# Side-chain chemistry of a minibinder against a G39P domain protein

A helical surface that mixes aliphatic and aromatic side chains with charged and polar ones poses a problem: a binder must cover the nonpolar atoms without stranding polar groups away from water. The site examined here was such a surface, on the replicative helicase inhibitor G39P N-terminal domain-containing protein of an unclassified Curtobacterium.

Target sequence: MDLDETAKLLTVIAAYDNRNVTRETVVVWQQALGHLSLNVAQQAVVLHFKESTEYLKPGHVHAASKRVQDAHDRAARIETQRQAALTPAEITLDRAAHEADVAKWVTYYREHAHER

Starting 75-residue minibinder: SLSRRERIRRHKDREIRELQKLAREQGRELKRRLREQGASKKEAAAAIVKFLEVMFAALNDIDERFAEELEEADQ

Modelled complex:
Amino acid sequence: MDLDETAKLLTVIAAYDNRNVTRETVVVWQQALGHLSLNVAQQAVVLHFKESTEYLKPGHVHAASKRVQDAHDRAARIETQRQAALTPAEITLDRAAHEADVAKWVTYYREHAHER
Amino acid sequence: SLSRRERIRRHKDREIRELQKLAREQGRELKRRLREQGASKKEAAAAIVKFLEVMFAALNDIDERFAEELEEADQ
């Protein structure tokens, strides 16, 4: 992750736990986590909160990232084998279902942003 | 007047700020609702995980859309 990606990760974390995010915060986190992709780091944050209520620190993301990366590598091997067997129609349906679920939740949150 | 790249970047920053506001409001509301409902630790964890997944996906969607616009502006 570069500094911009690290700041985006911290944006969502701070929205949940109300931490103050300064430029120094972003630099420290980037130095600790800069070797991770944004996708792996995001999944590591999610994995932490599946298993813990502890205040999230860079060390928690680093530790969870090893498990995420191992699962990614295993899933990538299985997915390569599965995709080699898929038809084009099956690939299209799989992607569409995921995109529809994300869009549904984003729309719901946007529509309720102005309700007071 | 602003360059095309600068206008795209300002628009992206505005959308990110709006998402940040939404995320803070919804995160606060989620925590309040979980407390009032007496949610179990397992129920609370599931709701928090879903909230984070959606907010990360929304942020990634913003990035992807504006990366495409910036690429088009560089032609």
């Amino acid at each position: 992750m570069d500094l911009d990606e690290t700041a985006k990760l911290l944006t969502v974390i701070a929205a949940y736990d109300n931490r103050n995010v300064t430029r120094e915060t972003v630099v420290v986190w980037q130095q600790a986590l800069g070797h991770l992709s944004l996708n792996v780091a995001q999944q590591a944050v999610v994995l932490h909160f599946k298993e813990s209520t502890e205040y999230l620190k860079p060390g928690h993301v680093h530790a969870a990232s090893k498990r995420v990366q191992d699962a990614h590598d295993r899933a990538a091997r299985i997915e390569t084998q599965r995709q080699a067997a898929l038809t084009p129609a099956e690939i299209t349906l799989d992607r569409a279902a995921h995109e529809a679920d994300v869009a549904k939740w984003v729309t719901y949150y946007r529509e309720h942003a102005h309700e007071r | 007047s602003l360059s095309r790249r600068e206008r795209i970047r300002r628009h992206k920053d505005r959308e990110i700020r709006e998402l940040q506001k939404l995320a803070r409001e919804q995160g606060r509301e989620l925590k309040r609702r979980l407390r009032e409902q007496g949610a179990s630790k397992k129920e609370a964890a599931a709701a928090i995980v879903k909230f984070l997944e959606v907010m990360f996906a929304a942020l990634n969607d913003i990035d992807e859309r504006f990366a495409e616009e910036l690429e088009e502006a560089d032609q």

All structures and outcomes were computed by prediction, and none was measured in an experiment. Each variant was compared with the parent, the best design up to that point. Target residues are identified as such, and all others belong to the binder.

## The helical faces along target Tyr16, Phe49 and Tyr109

Asparagine in place of Gln26, with proline in place of Lys50, ranked far worse than the starting design. Gln26 in helix 1 had rested on target Tyr109, while Lys50 in helix 2 had paired with target Asp101 and lain against target Trp105. The variant could not be placed reliably, perhaps because proline both removed a charge and disturbed the helix.

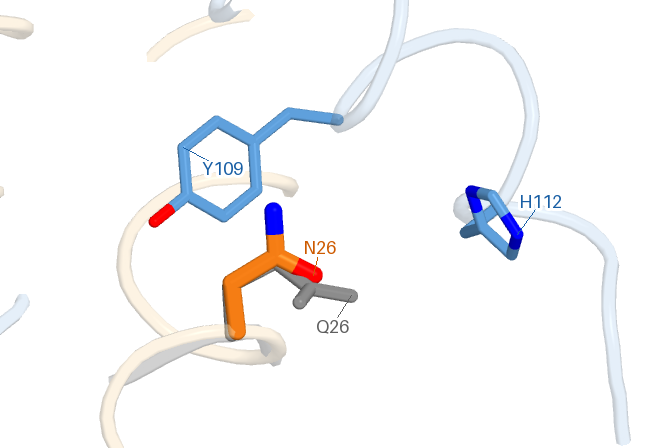
Asparagine (orange) in place of Gln26 (gray), overlaid on the parent's pose near target Tyr109 and His112 (blue). Each close-up shows one of several predicted models, with close polar atoms joined by dashes; the description keeps to bonds found in a majority of the models.

A variant with threonine in place of Ile48, alanine in place of Phe51, leucine in place of Met55 and phenylalanine in place of Leu59 greatly underperformed in silico. The original helix 2 residues had together covered target Lys8, Val12, Tyr16, Phe49 and Tyr109. No dependable complex emerged, possibly because this nonpolar stripe had lost its shape.

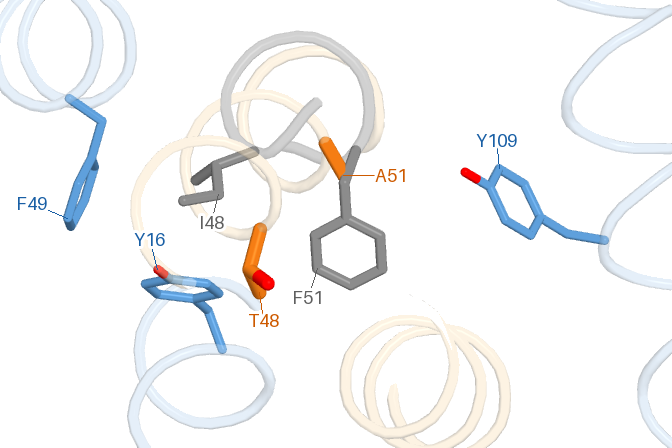
Threonine in place of Ile48 and alanine in place of Phe51, overlaid on the parent's pose near target Tyr16, Phe49 and Tyr109.

Predicted affinity rose with serine in place of Ala45 and alanine in place of Val49. Ala45 had only grazed target Phe49, whereas serine hydrogen-bonded to the backbone of target Phe49 and Ser52. Ala49 kept valine's contacts with target Phe49 and Lys50 but gave up target Val46. The new hydrogen bonds may have outweighed small losses elsewhere, although neither mutation was tested alone. This variant became the parent.

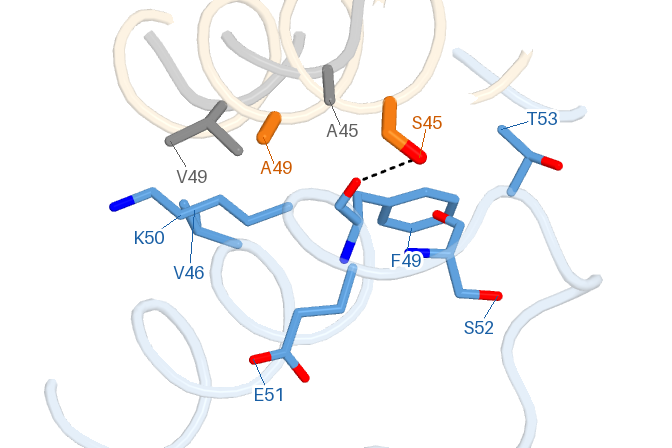
Serine in place of Ala45 and alanine in place of Val49, with target Val46, Phe49, Lys50 and Ser52.

Arginine in place of Lys12 and proline in place of Glu15 were predicted to diminish binding. Lys12 had sat near the like-charged target Lys8, and Glu15 had formed a salt bridge with target Arg110. Neither replacement held a consistent contact, so the lost ion pair or strain in helix 1 probably outweighed any relief of repulsion.

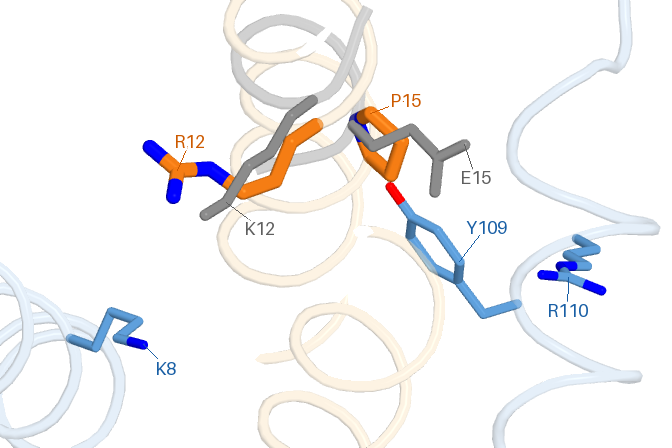
Arginine in place of Lys12 and proline in place of Glu15, with target Lys8 and Arg110.

With arginine in place of Gln20 and tyrosine in place of Val54, the design ranked worse. Position 20 loosened its contact with target Thr11, and position 54 moved from target Tyr109 to target Trp105. Met55 regained target Val12, so the contacts gave no clear explanation.

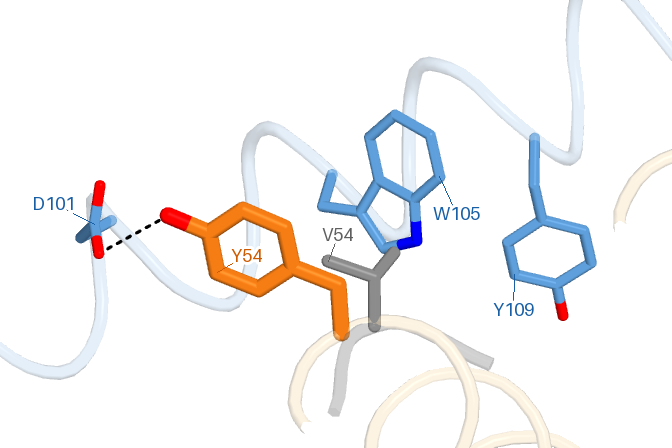
Tyrosine in place of Val54, with target Asp101, Trp105 and Tyr109.

## The patch between target Val12 and Val46, and its rim

Predicted affinity fell sharply with arginine in place of Lys12, methionine in place of Arg24, glutamate in place of Ala49 and tyrosine in place of Phe56. Phe56 of helix 2 had nestled among target Leu9, Val12, Gln42, Val45 and Val46, and Ala49 against target Phe49 and Lys50. No reliable arrangement was found; burying a hydroxyl or a carboxylate there may have been costly.

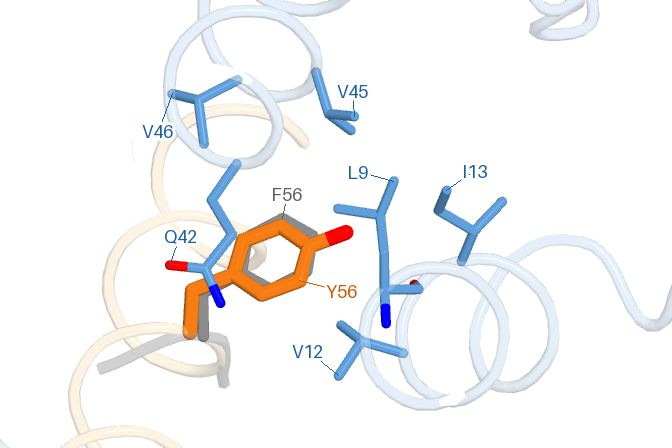
Tyrosine in place of Phe56, overlaid on the parent's pose near target Leu9, Val12 and Val45.

A variant carrying valine in place of Ala23, glutamine in place of both Lys31 and Phe56, and arginine in place of Leu59 was predicted to bind far worse. In the parent, Lys31 had hydrogen-bonded to the backbone of target Tyr16, and Leu59 had lain along target Lys8. The variant's placement was uncertain, plausibly because it lacked the buried ring and brought positive charge toward that lysine.

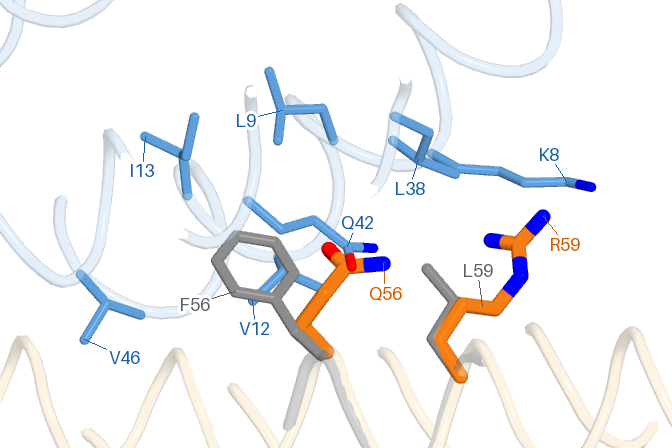
Glutamine in place of Phe56 and arginine in place of Leu59, overlaid on the parent's pose near target Lys8, Val12 and Gln42.

Asparagine in place of Gln20, leucine in place of Lys41, isoleucine in place of Lys50 and tyrosine in place of Phe56 together ranked far worse. Gln20 had met target Thr11 and Lys50 target Trp105, but the variant gave no trustworthy complex. The recurrence of tyrosine suggested, without proving, that the patch disfavored its hydroxyl.

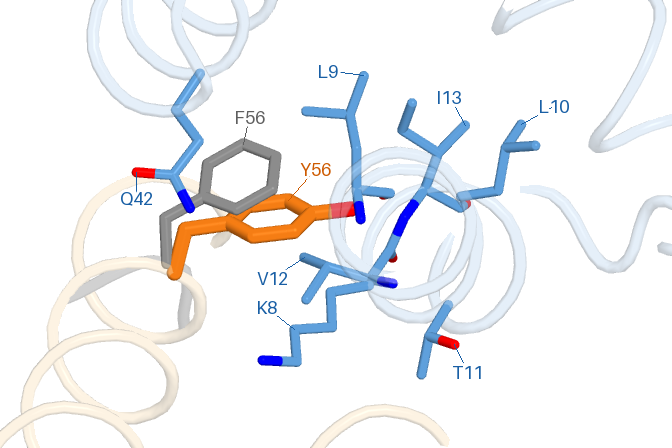
Tyrosine in place of Phe56, overlaid on the parent's pose near target Leu9, Val12 and Gln42.

The pairing of isoleucine in place of Met55 and glutamine in place of Arg65 underperformed in silico. Position 55 traded target Tyr109 for target Val12, and position 65 no longer held a like charge near target Arg110. Neither change looked harmful, though Asp63 also stopped resting against target Lys8.

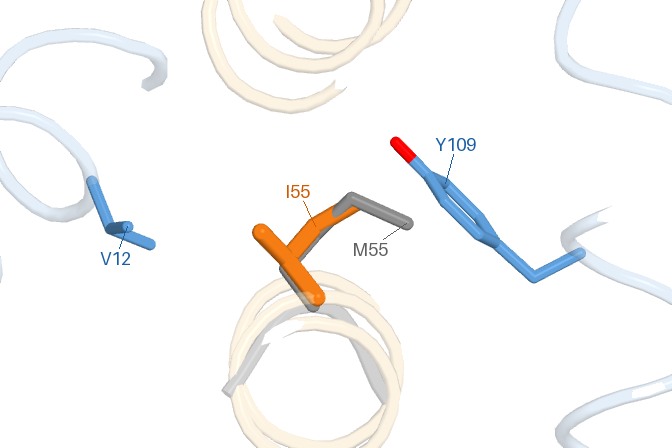
Isoleucine in place of Met55, with target Val12 and Tyr109.

Proline in place of Leu52 and aspartate in place of Asn60 were predicted to diminish binding greatly. Leu52 had bridged target Val12 and Phe49, and Asn60 had hydrogen-bonded to target Gln42. The binder found no convincing position, perhaps because proline, lacking a backbone amide hydrogen, disrupted helix 2.

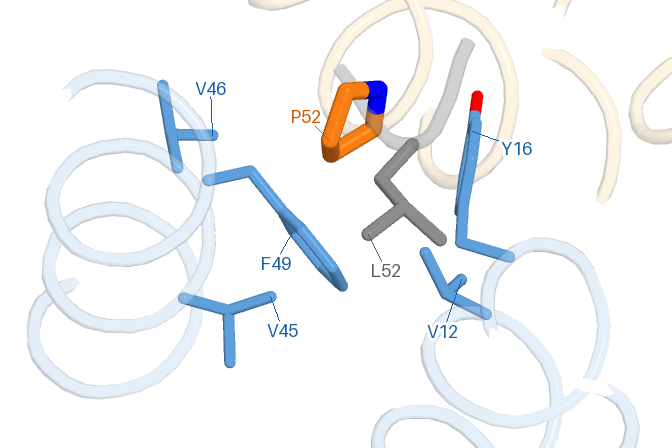
Proline in place of Leu52, with target Val12, Tyr16 and Phe49.

With lysine in place of Arg24 and serine in place of Ala44, predicted affinity was essentially unchanged. Lysine lay against target Ala15 as arginine had, and position 44 still only brushed target Thr53, as suits conservative changes at the rim. Leu52 shifted from target Val12 to target Tyr16. The parent was retained.

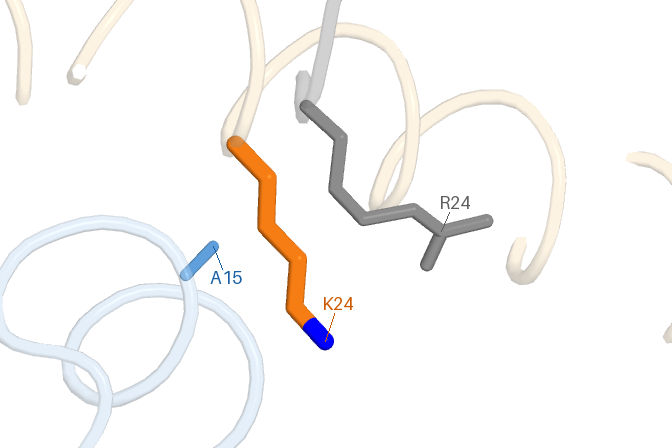
Lysine in place of Arg24, with target Ala15.

Tyrosine in place of Leu52, combined with glutamine in place of Phe56, ranked far worse. Both original side chains had covered target Val12 and nearby nonpolar residues. The new contacts could not be established, but polar groups probably suited this surface poorly.

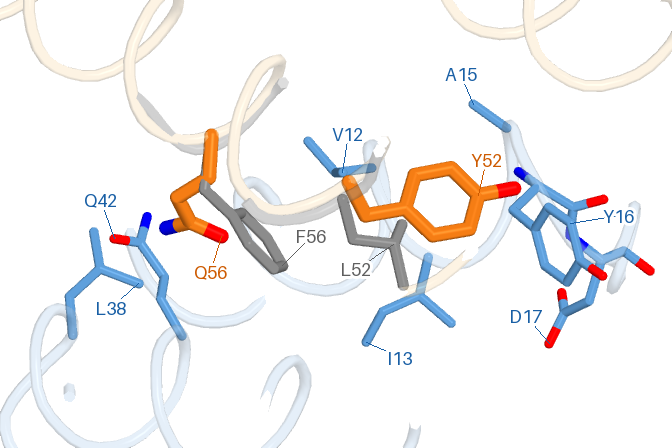
Tyrosine in place of Leu52 and glutamine in place of Phe56, overlaid on the parent's pose near target Val12, Tyr16 and Gln42.

A variant with tyrosine in place of both Lys31 and Phe51, glutamine in place of Glu53 and glutamate in place of Ala58 severely underperformed in silico. Lys31 and Phe51 had both leaned on target Tyr16, and Glu53 on target Val46. No credible complex was obtained, and crowding around target Tyr16 was one possible cause.

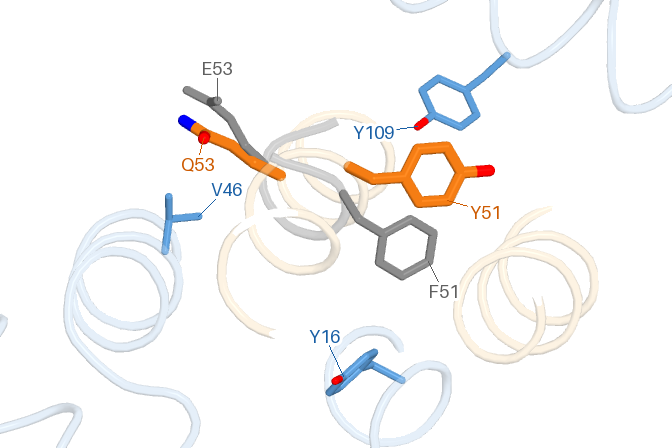
Tyrosine in place of Phe51 and glutamine in place of Glu53, overlaid on the parent's pose near target Tyr16 and Val46.

With aspartate in place of Glu53 and leucine in place of Phe56, predicted affinity fell steeply. The binder shifted, and position 53 exchanged its contact with target Val46 for a hydrogen bond to target Gln42. Leu56 reached only target Leu38 and Gln42, which suggested that nonpolar character alone could not substitute for the ring's shape.

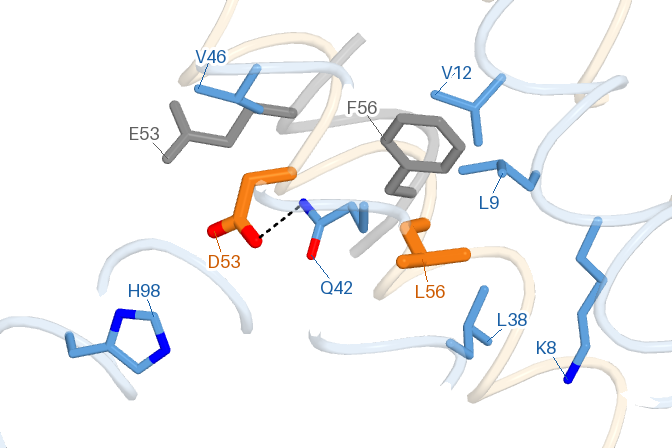
Leucine in place of Phe56 and aspartate in place of Glu53, with target Leu38, Gln42 and Val46.

Histidine in place of Arg24, glutamine in place of both Lys50 and Glu53, and tryptophan in place of Phe51 gave a variant predicted to bind worse. His24 stayed on target Ala15, and Trp51 reached that alanine as well as target Tyr16. However, position 50 left target Trp105, position 53 drew back from target Val46, and Leu52 lost target Val12, apparently outweighing the larger ring's reach.

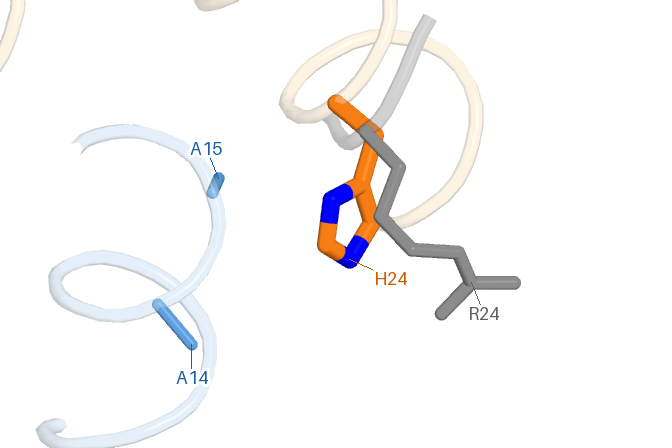
Histidine in place of Arg24, with target Ala14 and Ala15.

## The span from target Lys8 to target Ser52

A variant with leucine in place of Ile16, phenylalanine in place of Leu19, lysine in place of Ala46 and methionine in place of Asp63 outperformed the parent in silico. Positions 16 and 19 of helix 1, previously without lasting contacts, now met target Lys8 and Val12, respectively. Met63 gave up aspartate's salt bridge but lay against target Lys8 and Leu38, while position 46 remained marginal. Broader nonpolar coverage, including the lysine's hydrocarbon stem, probably explained the joint gain. This variant became the parent.

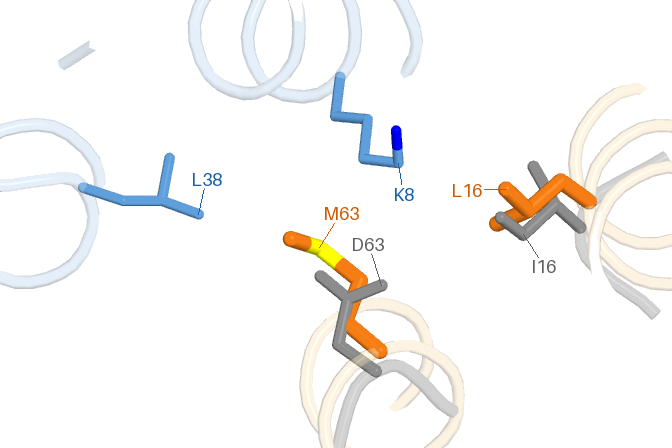
Methionine in place of Asp63 and leucine in place of Ile16, with target Lys8 and Leu38.

Tyrosine in place of Arg24, alanine in place of Lys46, valine in place of Leu52 and tryptophan in place of Phe56 ranked far worse. Arg24 had hydrogen-bonded to target Asn18, and Leu52 and Phe56 had shared target Val12. The variant could not be positioned with confidence; valine may have been too short and tryptophan too bulky.

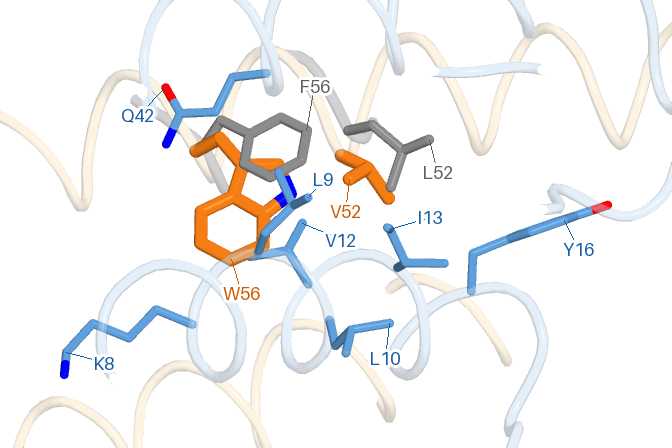
Tryptophan in place of Phe56 and valine in place of Leu52, overlaid on the parent's pose near target Leu9, Val12 and Tyr16.

Glycine in place of Ala49, aspartate in place of Phe51, methionine in place of Phe56 and histidine in place of Leu59 were predicted to diminish binding substantially. In a shifted pose, Asp51 hydrogen-bonded to target Tyr16 and His59 stayed on target Lys8, but Gly49 only skimmed the surface. Met56 missed target Leu9 and Val46, and Leu16 and Phe19 lost their earlier partners, suggesting a looser nonpolar core.

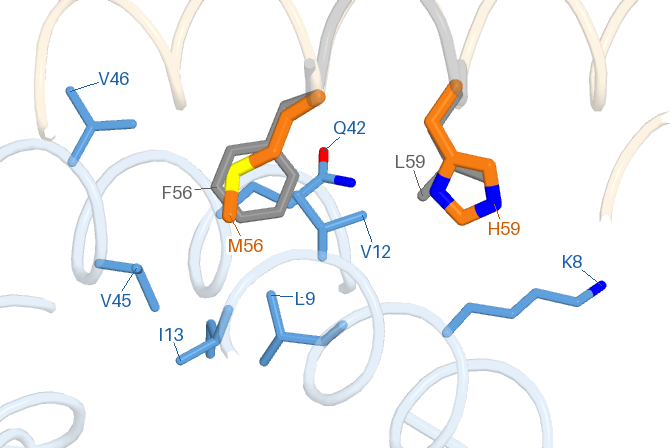
Methionine in place of Phe56 and histidine in place of Leu59 near target Lys8, Leu9 and Val46, with the parent overlaid on the new pose.

With glutamine in place of Lys31 and isoleucine in place of Ser45, the design ranked worse. Glutamine preserved lysine's interactions with target Tyr16. Isoleucine rested on target Lys50 but could not reproduce serine's hydrogen bonds to the backbone of target Phe49, Lys50 and Ser52. That loss was a likely cause, though Arg24 also lost its bond to target Asn18.

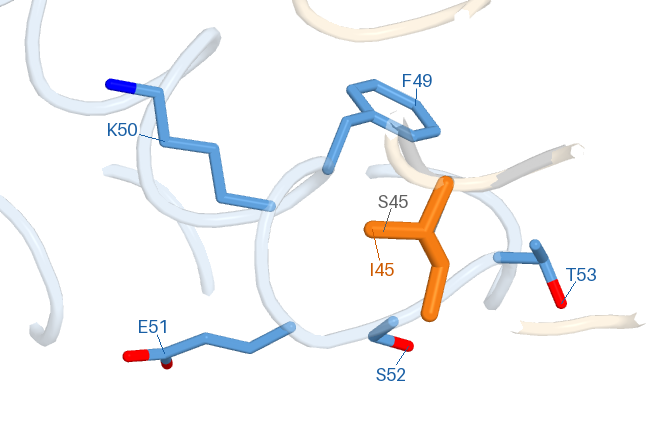
Isoleucine in place of Ser45 near target Phe49, Lys50 and Ser52, with the parent overlaid on the new pose.

## The whole interface

The best design carried Leu16, Phe19, Ser45, Lys46, Ala49 and Met63, and was predicted to bind better than the starting design, with a confidently modelled interface.

Final sequence: SLSRRERIRRHKDRELREFQKLAREQGRELKRRLREQGASKKEASKAIAKFLEVMFAALNDIMERFAEELEEADQ

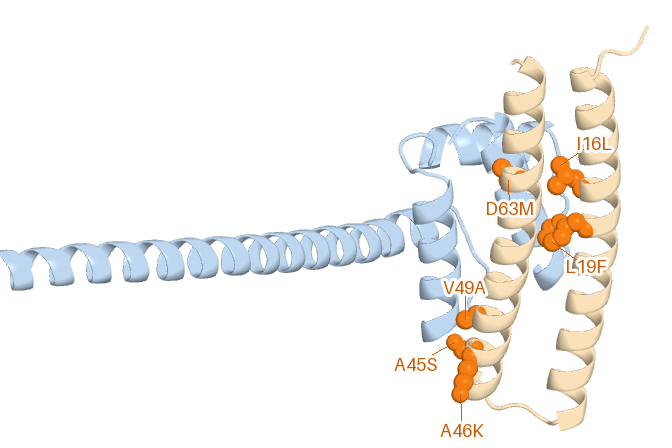
The final complex, with the target pale blue, the binder pale orange and side chains that differ from the start as orange spheres.

The predictions favored a closely fitted nonpolar stripe on helix 2: Phe56 among target Leu9, Val12, Val45 and Val46, with Ile48, Phe51 and Leu52 covering target Tyr16 and Phe49. They also favored extending it toward target Lys8, Val12 and Leu38 through hydrophobic residues at 16, 19 and 63, alongside Leu59. At the other end, they preferred a small hydrogen-bonding residue at 45, facing the target backbone, together with alanine at 49. Polar Arg24, Lys31 and Asn60 supplied hydrogen bonds around the rim.

The predictions disfavored proline within either helix, polar replacements in the stripe, and every replacement tried for Phe56, whether larger, smaller or more polar. Because mutations always came in groups, each single-position preference remained an inference.